Student: The target is a helicase C-terminal domain-containing protein from an unclassified Sphingobacterium: MNLETTAKKGQIEESVLYVDKNDKKTLRRYLLDNRIAQQVIVFTRTVHAVERIATDLDRNGISCSALYGDIAQQKREEIITKFRQKEVRVLIATDLLARGVDFPDLEAIINYEIPDSAELYTHRIGRTGRSEAEGKAFTFCDAEDNEKWIKLQLSLKRQIKIDDQHPYLLSWEKMRSSSQNNQRKGGSKSRKRR

The starting nanobody, numbered sequentially like the target, is: QVQLVETGGGLVQAGGSLRLSCAASGSVSSIFMMGWFRQAPGKEREFVATIIWSGGSTYYADSVKGRFTISRDNGKNMVYLQMHSLKPEDTAIYYCAALEVPGSFSVKLIDYWGQGTQVTVSS

The predicted pose of the binder on its target:
Amino acid sequence: MNLETTAKKGQIEESVLYVDKNDKKTLRRYLLDNRIAQQVIVFTRTVHAVERIATDLDRNGISCSALYGDIAQQKREEIITKFRQKEVRVLIATDLLARGVDFPDLEAIINYEIPDSAELYTHRIGRTGRSEAEGKAFTFCDAEDNEKWIKLQLSLKRQIKIDDQHPYLLSWEKMRSSSQNNQRKGGSKSRKRR
Amino acid sequence: QVQLVETGGGLVQAGGSLRLSCAASGSVSSIFMMGWFRQAPGKEREFVATIIWSGGSTYYADSVKGRFTISRDNGKNMVYLQMHSLKPEDTAIYYCAALEVPGSFSVKLIDYWGQGTQVTVSS
């Protein structure tokens, strides 16, 4: 393999950021202020989360728009066009973007929660890294999702670099403590997968 | 597809009160946020207040906090701007605005505008 760095198209710097669930909002702002200068796509699980993130960004003067499955096709195309034209800094999405939707200059993506599958993870991070500049993929992992993250990395057959240089780093001790609490003393309550 | 009609503008003395109303019609089920902007002569259109349609969270420009209150009547698809302690600086055309999807409540991204209603505050 040529170690020459000239073949940069499609290169993505991936990282996982361990963070308490309640600090995710502040970590998102930190990244937008300090690590991401240009456009970013924030992926999140629910429309409710989209609304909360959009409201927070708007309150802080960060231009944003949303994309999710219930949006009519004409409106969806309008949103994508405005983002491609750089009229909006942050696009917040719950769905896979359609095949062929391409953002050549996209600097970064943020997975606000752990994706449900390695396939979804791969599709999401593939939205960046399409130009000469290196793309960035940030994934937030809280204590409740740590086992899901481990399983996802096993499915990817690789380990994603830990970013331990952010101010909201969740310690390994706190991760283990939360995991033990999540095992539920008494263990009788059964819950179906969401 | 959404039409916005403002009412309630007029002439009032400083210290007085007015209530603006905005009636939304058409495809109103698609609205995420509604609110108000204003434009004084020779100035750019500026944000005044907004309300998120579901949940009812409200936000205000610093210049109107404590004096203006935005509210809604979902049964009638109405948004209101109650203005108290009016100042000559509040003189402007007030525009109702609506945004269809979560995002920035900003002039560039607003999906629907009303025609505007004049508010004039005399000293």
């Amino acid at each position: 393999m040529n170690l020459e760095t000239t073949a940069k198209k499609g290169q993505i710097e991936e990282s996982v950021l361990y963070v308490d669930k309640n600090d995710k909002k502040t970590l998102r702002r930190y990244l937008l202020d300090n690590r991401i200068a240009q456009q970013v796509i924030v992926f999140t699980r629910t429309v409710h989360a989209v609304e909360r993130i959009a409201t927070d960004l708007d309150r802080n003067g960060i231009s944003c728009s949303a994309l999710y499955g219930d949006i009519a096709q004409q409106k969806r195309e309008e949103i994508i066009t405005k983002f491609r034209q750089k009229e909006v800094r942050v696009l917040i999405a719950t769905d896979l973007l359609a095949r062929g939707v391409d953002f050549p200059d996209l600097e970064a993506i943020i997975n606000y929660e752990i994706p449900d599958s390695a396939e979804l993870y791969t599709h999401r991070i593939g939205r960046t890294g399409r130009s000469e500049a290196e793309g960035k993929a940030f994934t937030f992992c809280d204590a409740e999702d740590n086992e899901k993250w481990i399983k996802l990395q096993l499915s990817l057959k690789r380990q994603i670099k830990i970013d331990d240089q952010h101010p909201y780093l969740l310690s390994w001790e706190k991760m283990r403590s939360s995991s033990q609490n999540n095992q539920r003393k008494g263990g009788s309550k059964s819950r179906k997968r969401r | 597809q959404v039409q916005l009609v403002e009412t309630g503008g007029g002439l009032v003395q400083a210290g007085g009160s007015l209530r603006l109303s905005c009636a939304a019609s058409g495809s109103v089920s698609s609205i995420f946020m509604m609110g108000w902007f204003r434009q004084a002569p020779g100035k750019e259109r500026e944000f005044v207040a907004t309300i998120i349609w579901s949940g009812g969270s409200t936000y205000y420009a610093d210049s109107v906090k404590g004096r203006f209150t935005i509210s809604r009547d979902n049964g009638k698809n109405m948004v209101y701007l109650q203005m108290h302690s009016l100042k000559p600086e509040d003189t402007a055309i007030y525009y109702c605005a609506a945004l269809e999807v979560p995002g920035s409540f900003s002039v560039k991204l607003i999906d629907y505008w009303g025609q505007g209603t004049q508010v004039t505050v005399s000293s």

Tutor: Every structure and outcome here is a computer prediction, and none is a measurement.

Student: The first round changes the binder's isoleucine 52 to tyrosine and serine 54 to histidine, both in CDR2. What happens?

Tutor: Predicted binding is essentially unchanged, so the starting design remains the incumbent. Tyr52 rests on the target's Thr55 as isoleucine does, and His54, like serine, only grazes the target's Glu51. The binder's Tyr59 loses contact with Thr55.

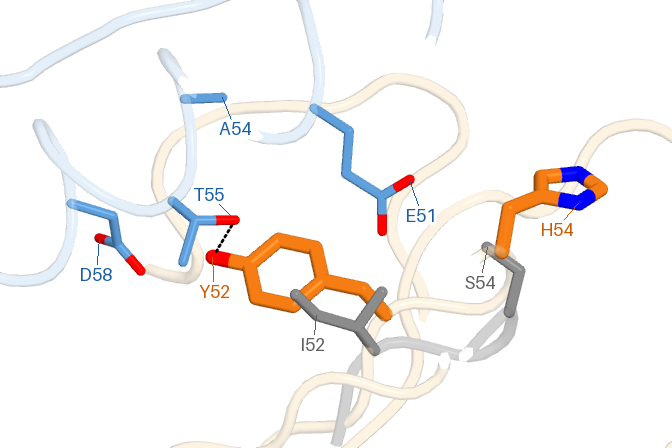
Isoleucine 52 to tyrosine and serine 54 to histidine, with old side chains gray, new ones orange, and target Glu51, Ala54, Thr55 and Asp58 blue. Each close-up shows one of several predicted models, with close polar atoms joined by dashes; the text follows the consensus of the predictions, so the two can differ.

Student: What about glutamate 100 to aspartate and phenylalanine 105 to lysine, in CDR3?

Tutor: That is expected to hurt badly, and no reliable binding arrangement emerges. In the incumbent, Glu100 just brushes the target's Lys75, and Phe105 hydrogen-bonds through its backbone to the target's Asp58. Lysine has that backbone too, so these contacts don't explain the loss.

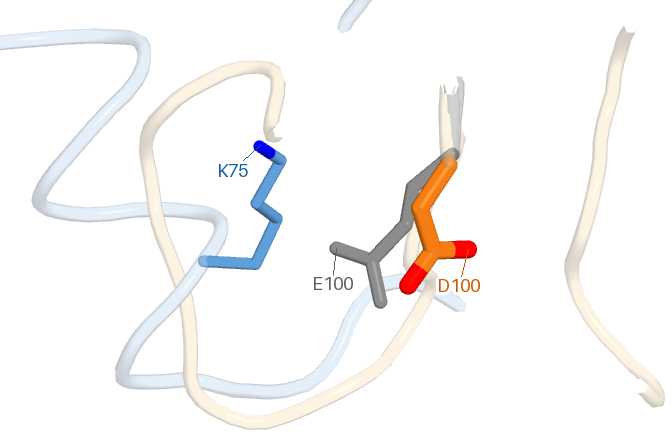
Glutamate 100 to aspartate, overlaid on the earlier pose near target Lys75.

Student: And isoleucine 52 to phenylalanine, glutamate 100 to tyrosine, serine 104 to leucine and phenylalanine 105 to arginine?

Tutor: A far poorer predicted binder, with no dependable placement. Ser104 bonds to the backbone of Cys64, on a target strand, through both its backbone and its hydroxyl. Leucine lacks the hydroxyl, though any of these changes could be responsible.

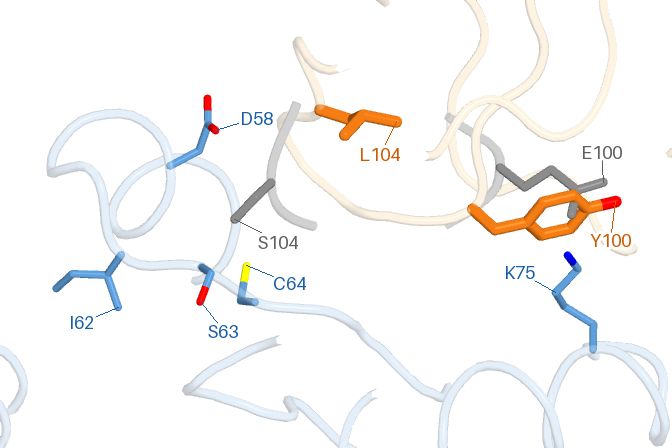
Serine 104 to leucine and glutamate 100 to tyrosine, with target Asp58, Cys64 and Lys75.

Student: Phenylalanine 32 to leucine, in CDR1, with glycine 103 to methionine?

Tutor: The pair is expected to hurt greatly, leaving the complex uncertain. Phe32 lies against the target's Glu51, while Gly103 skims its Ala54, Asp58, Cys64 and Ser65. There may be no room there for a side chain.

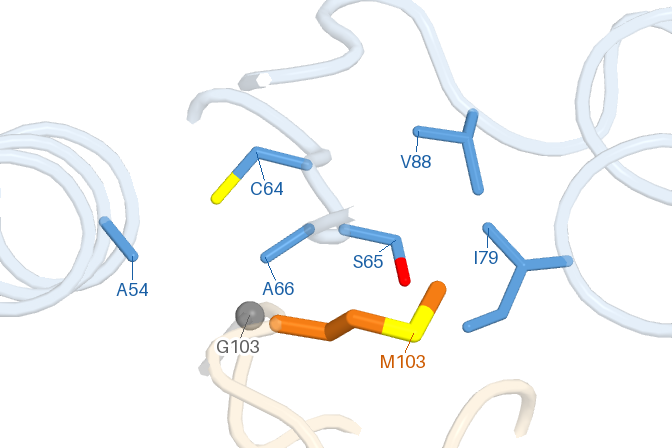
Glycine 103 to methionine, overlaid on the earlier pose beside target Ala54, Cys64 and Ser65.

Student: Suppose we take phenylalanine 32 to serine, valine 101 to leucine, phenylalanine 105 to tyrosine and leucine 109 to phenylalanine?

Tutor: We get a much poorer predicted binder that finds no convincing position. In the incumbent, Val101 touches the target's Ile71 and Ile79, and Leu109 its Val88. Reshaping those hydrophobic contacts while removing the ring at 32 may be too disruptive.

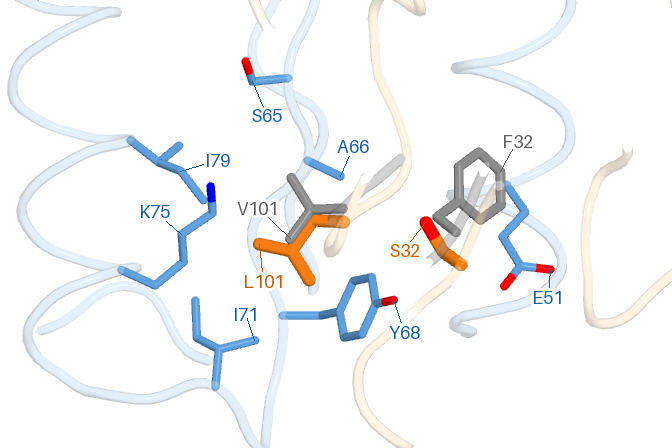
Valine 101 to leucine and phenylalanine 32 to serine, with target Glu51, Ile71 and Ile79.

Student: How about isoleucine 52 to methionine, glycine 103 to arginine, leucine 109 to isoleucine and aspartate 111 to glutamate?

Tutor: These are expected to hurt severely, and the docking is unreliable. Asp111 forms a salt bridge with the target's Lys75, which glutamate could preserve. Bulky arginine at the close-lying Gly103 is a likelier cause, though it isn't isolated.

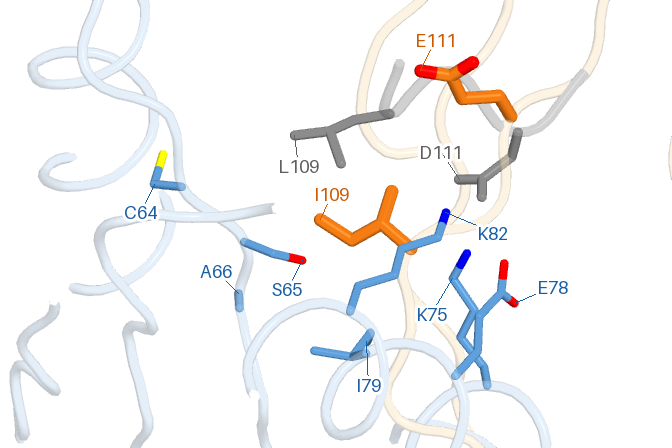
Leucine 109 to isoleucine and aspartate 111 to glutamate, overlaid on the earlier pose near target Lys75, Glu78 and Lys82.

Student: Valine 101 to leucine, proline 102 to tyrosine, lysine 108 to glutamate and leucine 109 to methionine?

Tutor: Again a far poorer predicted binder, without a trustworthy pose. Pro102 nestles among the target's Val50, Glu51, Ala66 and Tyr68, and pairs backbones with Ala66. Tyrosine might both crowd that spot and loosen the loop. Lys108 has only a glancing contact to lose, with the target's Lys82.

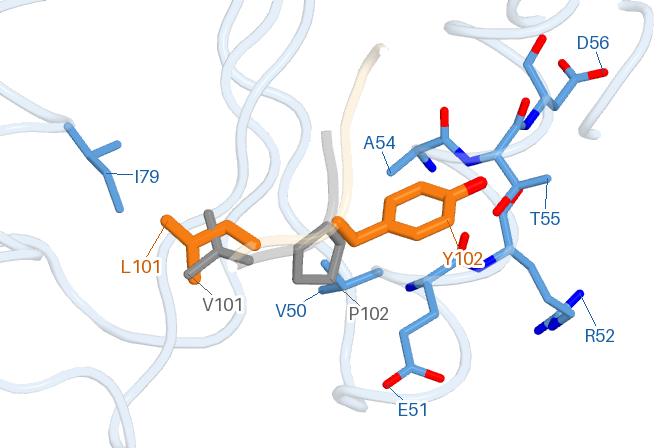
Proline 102 to tyrosine and valine 101 to leucine, overlaid on the earlier pose near target Val50, Glu51 and Ile79.

Student: Glutamate 100 to aspartate with serine 104 to tryptophan?

Tutor: Expect that to hurt a great deal; no clear complex results. Tryptophan replaces the hydroxyl bonded to the target's Cys64 with a large ring, plausibly disturbing the strand pairing. But Asp100 also appears in an earlier loss, so it can't be cleared.

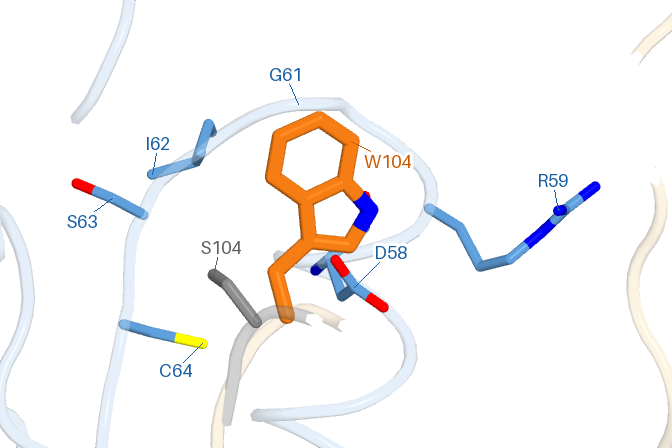
Serine 104 to tryptophan, overlaid on the earlier pose near target Asp58, Ser63 and Cys64.

Student: What of phenylalanine 32 to tryptophan, methionine 33 to alanine, isoleucine 52 to tyrosine and valine 101 to isoleucine?

Tutor: This is a better predicted binder and becomes the incumbent. Trp32 extends beyond Glu51 to Ala54 and Thr55 on the target helix. Tyr52 keeps Thr55, reaches Arg59 and hydrogen-bonds to Asp58, which Ala33 no longer brushes. Ile101 adds the target's Ala66, Tyr68 and Lys75 to Ile71 and Ile79.

Fuller packing may explain the gain. Tyr52 brings no benefit in the first round, so perhaps the smaller Ala33 gives it room.

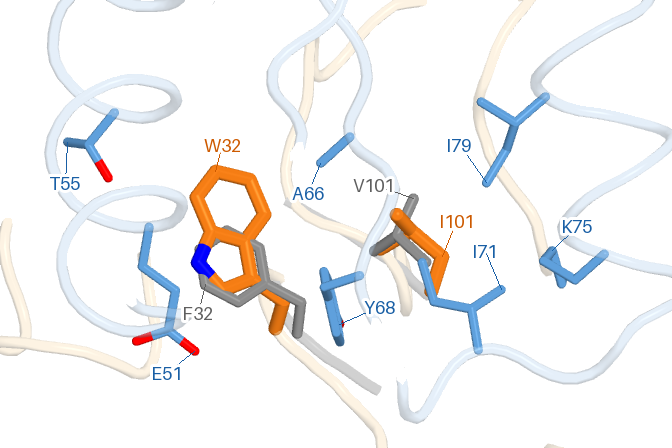
Valine 101 to isoleucine and phenylalanine 32 to tryptophan, with target Glu51, Thr55, Tyr68 and Ile71.

Student: From there, tryptophan 32 to phenylalanine, tyrosine 52 to isoleucine, serine 54 to arginine and isoleucine 101 to valine?

Tutor: Predicted binding holds about level, and the incumbent stays. The three reversions shed packing and the bond to the target's Asp58, but Arg54 turns serine's hydrogen bond with the target's Glu51 into a salt bridge. That may compensate, or the retained Ala33 may matter more than its contacts suggest.

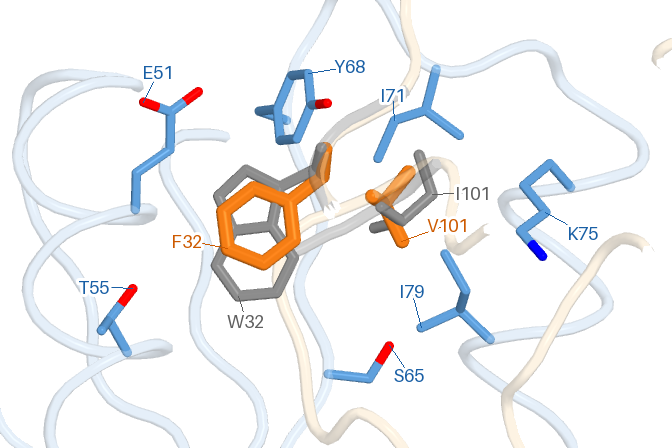
Isoleucine 101 to valine and tryptophan 32 to phenylalanine, with target Glu51, Thr55 and Ile71.

Student: Serine 57 to tryptophan, glutamate 100 to tryptophan, leucine 109 to aspartate and aspartate 111 to tryptophan?

Tutor: They are expected to hurt heavily, with no credible placement. The charge pairing with the target's Lys75 goes, and a carboxylate replaces the leucine lying on its Lys82 and Val88. Large rings also arrive at 57 and 100, where contact is light. Any of these could contribute.

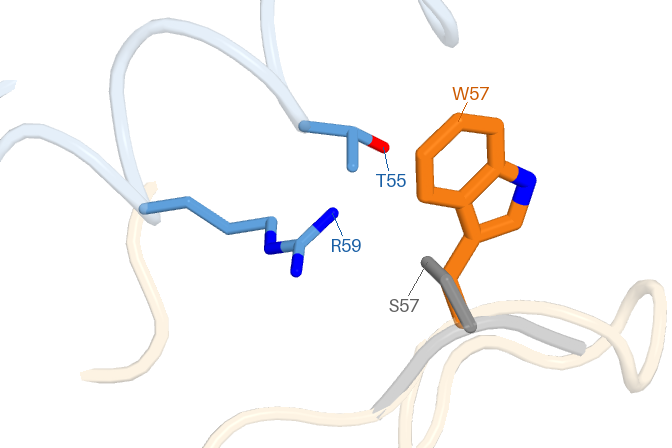
Serine 57 to tryptophan, overlaid on the earlier pose near target Thr55 and Arg59.

Student: Serine 54 to glutamate and phenylalanine 105 to arginine?

Tutor: A much poorer predicted binder, and it sits differently. Glu54 leaves the target's Glu51 and hovers by its Lys161, Ile162 and Asp164, while Arg105 makes no lasting contact. Repulsion from Glu51 is plausible, but so is a need for Phe105, since every variant replacing it fares badly.

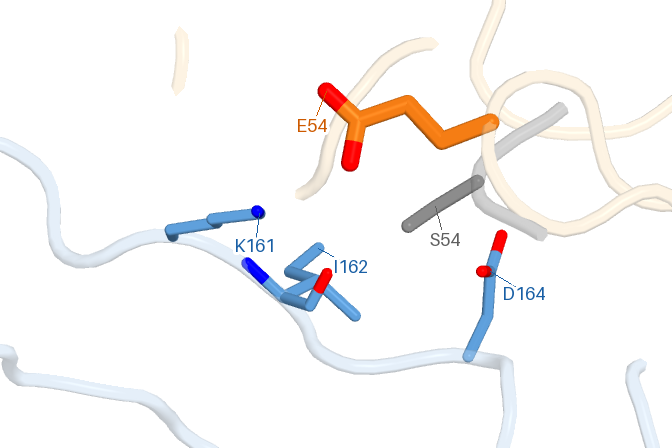
Serine 54 to glutamate, with the old binder overlaid on the new pose near target Lys161, Ile162 and Asp164.

Student: Tyrosine 52 to valine, serine 104 to asparagine, leucine 109 to threonine and aspartate 111 to glutamate?

Tutor: That set is expected to hurt sharply, and its position is unresolved. Valine cannot make tyrosine's bond to the target's Asp58, threonine offers less hydrophobic surface to its Val88, and asparagine may fit poorly against its Cys64. Their effects can't be separated.

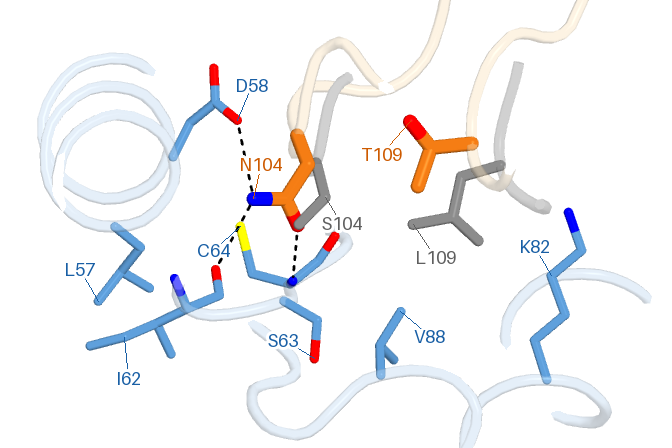
Serine 104 to asparagine and leucine 109 to threonine, with target Cys64, Lys82 and Val88.

Student: Serine 54 to histidine, serine 106 to threonine, lysine 108 to proline and aspartate 111 to glutamate?

Tutor: These are expected to help, and all carry into the new incumbent. The contacts hardly say why. His54 and Pro108 only graze the target's Glu51 and Lys82, where their predecessors make hydrogen bonds. Position 106 stays free of steady contact, and Glu111 keeps the salt bridge to the target's Lys75. Proline might stiffen CDR3 in a useful shape.

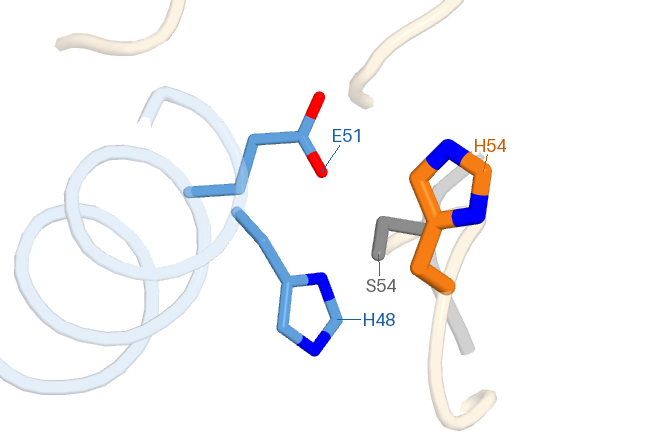
Serine 54 to histidine, with target His48 and Glu51.

Student: Glycine 55 to aspartate and tyrosine 59 to histidine?

Tutor: The result is a better predicted binder, so both changes join the incumbent. Asp55, like glycine, has no persistent target contact, and His59 leans on the target's Arg59 as tyrosine does. However, the binder's His54 now touches the target's Arg52 and hydrogen-bonds to its Thr55, suggesting that CDR2 settles more snugly. Ile101 loses the target's Ile79.

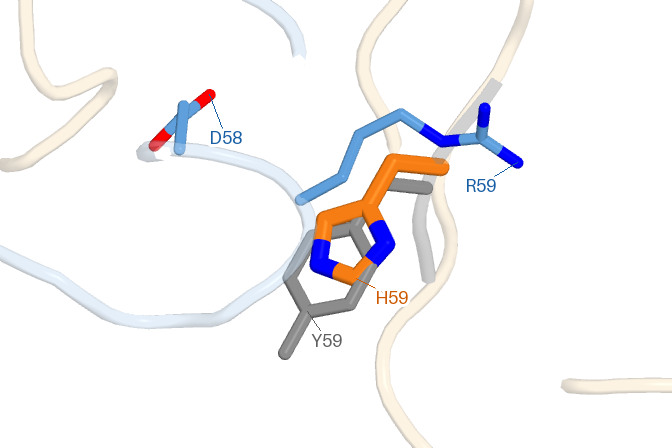
Tyrosine 59 to histidine, with target Asp58 and Arg59.

Student: Alanine 33 to lysine, tyrosine 52 to isoleucine, histidine 59 to tyrosine and isoleucine 101 to valine?

Tutor: Together they are expected to hurt substantially. Lys33 gains a salt bridge with the target's Asp58, but position 52 loses its bond to that residue and its contact with Arg59. His54 gives up the target's Glu51, Arg52 and Thr55, and Val101 trades Lys75 for Ile79. The new charge pair apparently cannot offset a looser CDR2.

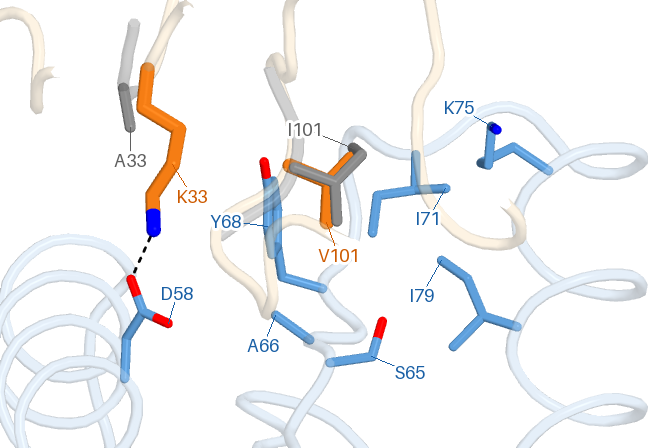
Isoleucine 101 to valine and alanine 33 to lysine, with target Asp58, Ile71, Lys75 and Ile79.

Student: Threonine 58 to arginine, glycine 103 to tyrosine, serine 104 to aspartate and leucine 109 to phenylalanine?

Tutor: That gives a far poorer predicted binder with no assured pose. Thr58 bonds through its backbone to the target's Arg59, so arginine could bring like charges together. Tyr103 and Asp104 may also upset the close fit along the target's Cys64.

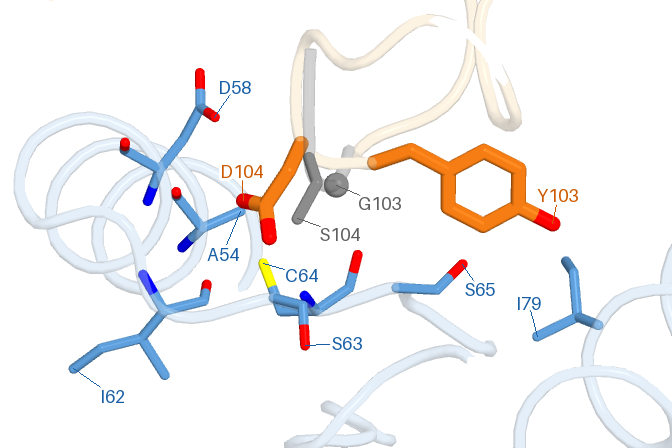
Serine 104 to aspartate and glycine 103 to tyrosine, overlaid on the earlier pose near target Asp58, Cys64 and Ser65.

Student: Which design comes out best?

Tutor: The incumbent that adds Asp55 and His59, a far better predicted binder than the start, with a confidently modelled interface: QVQLVETGGGLVQAGGSLRLSCAASGSVSSIWAMGWFRQAPGKEREFVATIYWHDGSTHYADSVKGRFTISRDNGKNMVYLQMHSLKPEDTAIYYCAALEIPGSFTVPLIEYWGQGTQVTVSS

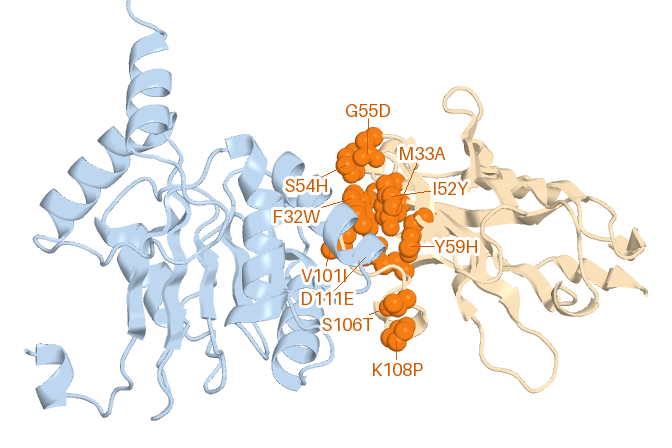
The final complex, with the target pale blue, the binder pale orange and side chains differing from the start as orange spheres.

Student: So what does this target want?

Tutor: The predictions favor a CDR3 that pairs backbones with the target's strand at Cys64 and Ala66, using compact Pro102, Gly103 and Ser104, followed by Phe105. Around it they favor hydrophobic Ile101 against the target's Ile71, Leu109 against its Val88, and an acid at 111 facing its Lys75.

Along the target helix from Glu51 to Arg59, they favor rings that pack and can hydrogen-bond: Trp32, Tyr52, His54 and His59, with small Ala33 alongside. Pro108 and Asp55 belong to improving sets, though their own roles are unclear.

They disfavor replacing residues 102 to 105 or Leu109, and possibly an acid at 54 or lysine at 33. Because the changes always come in groups, these preferences are inferences from combinations.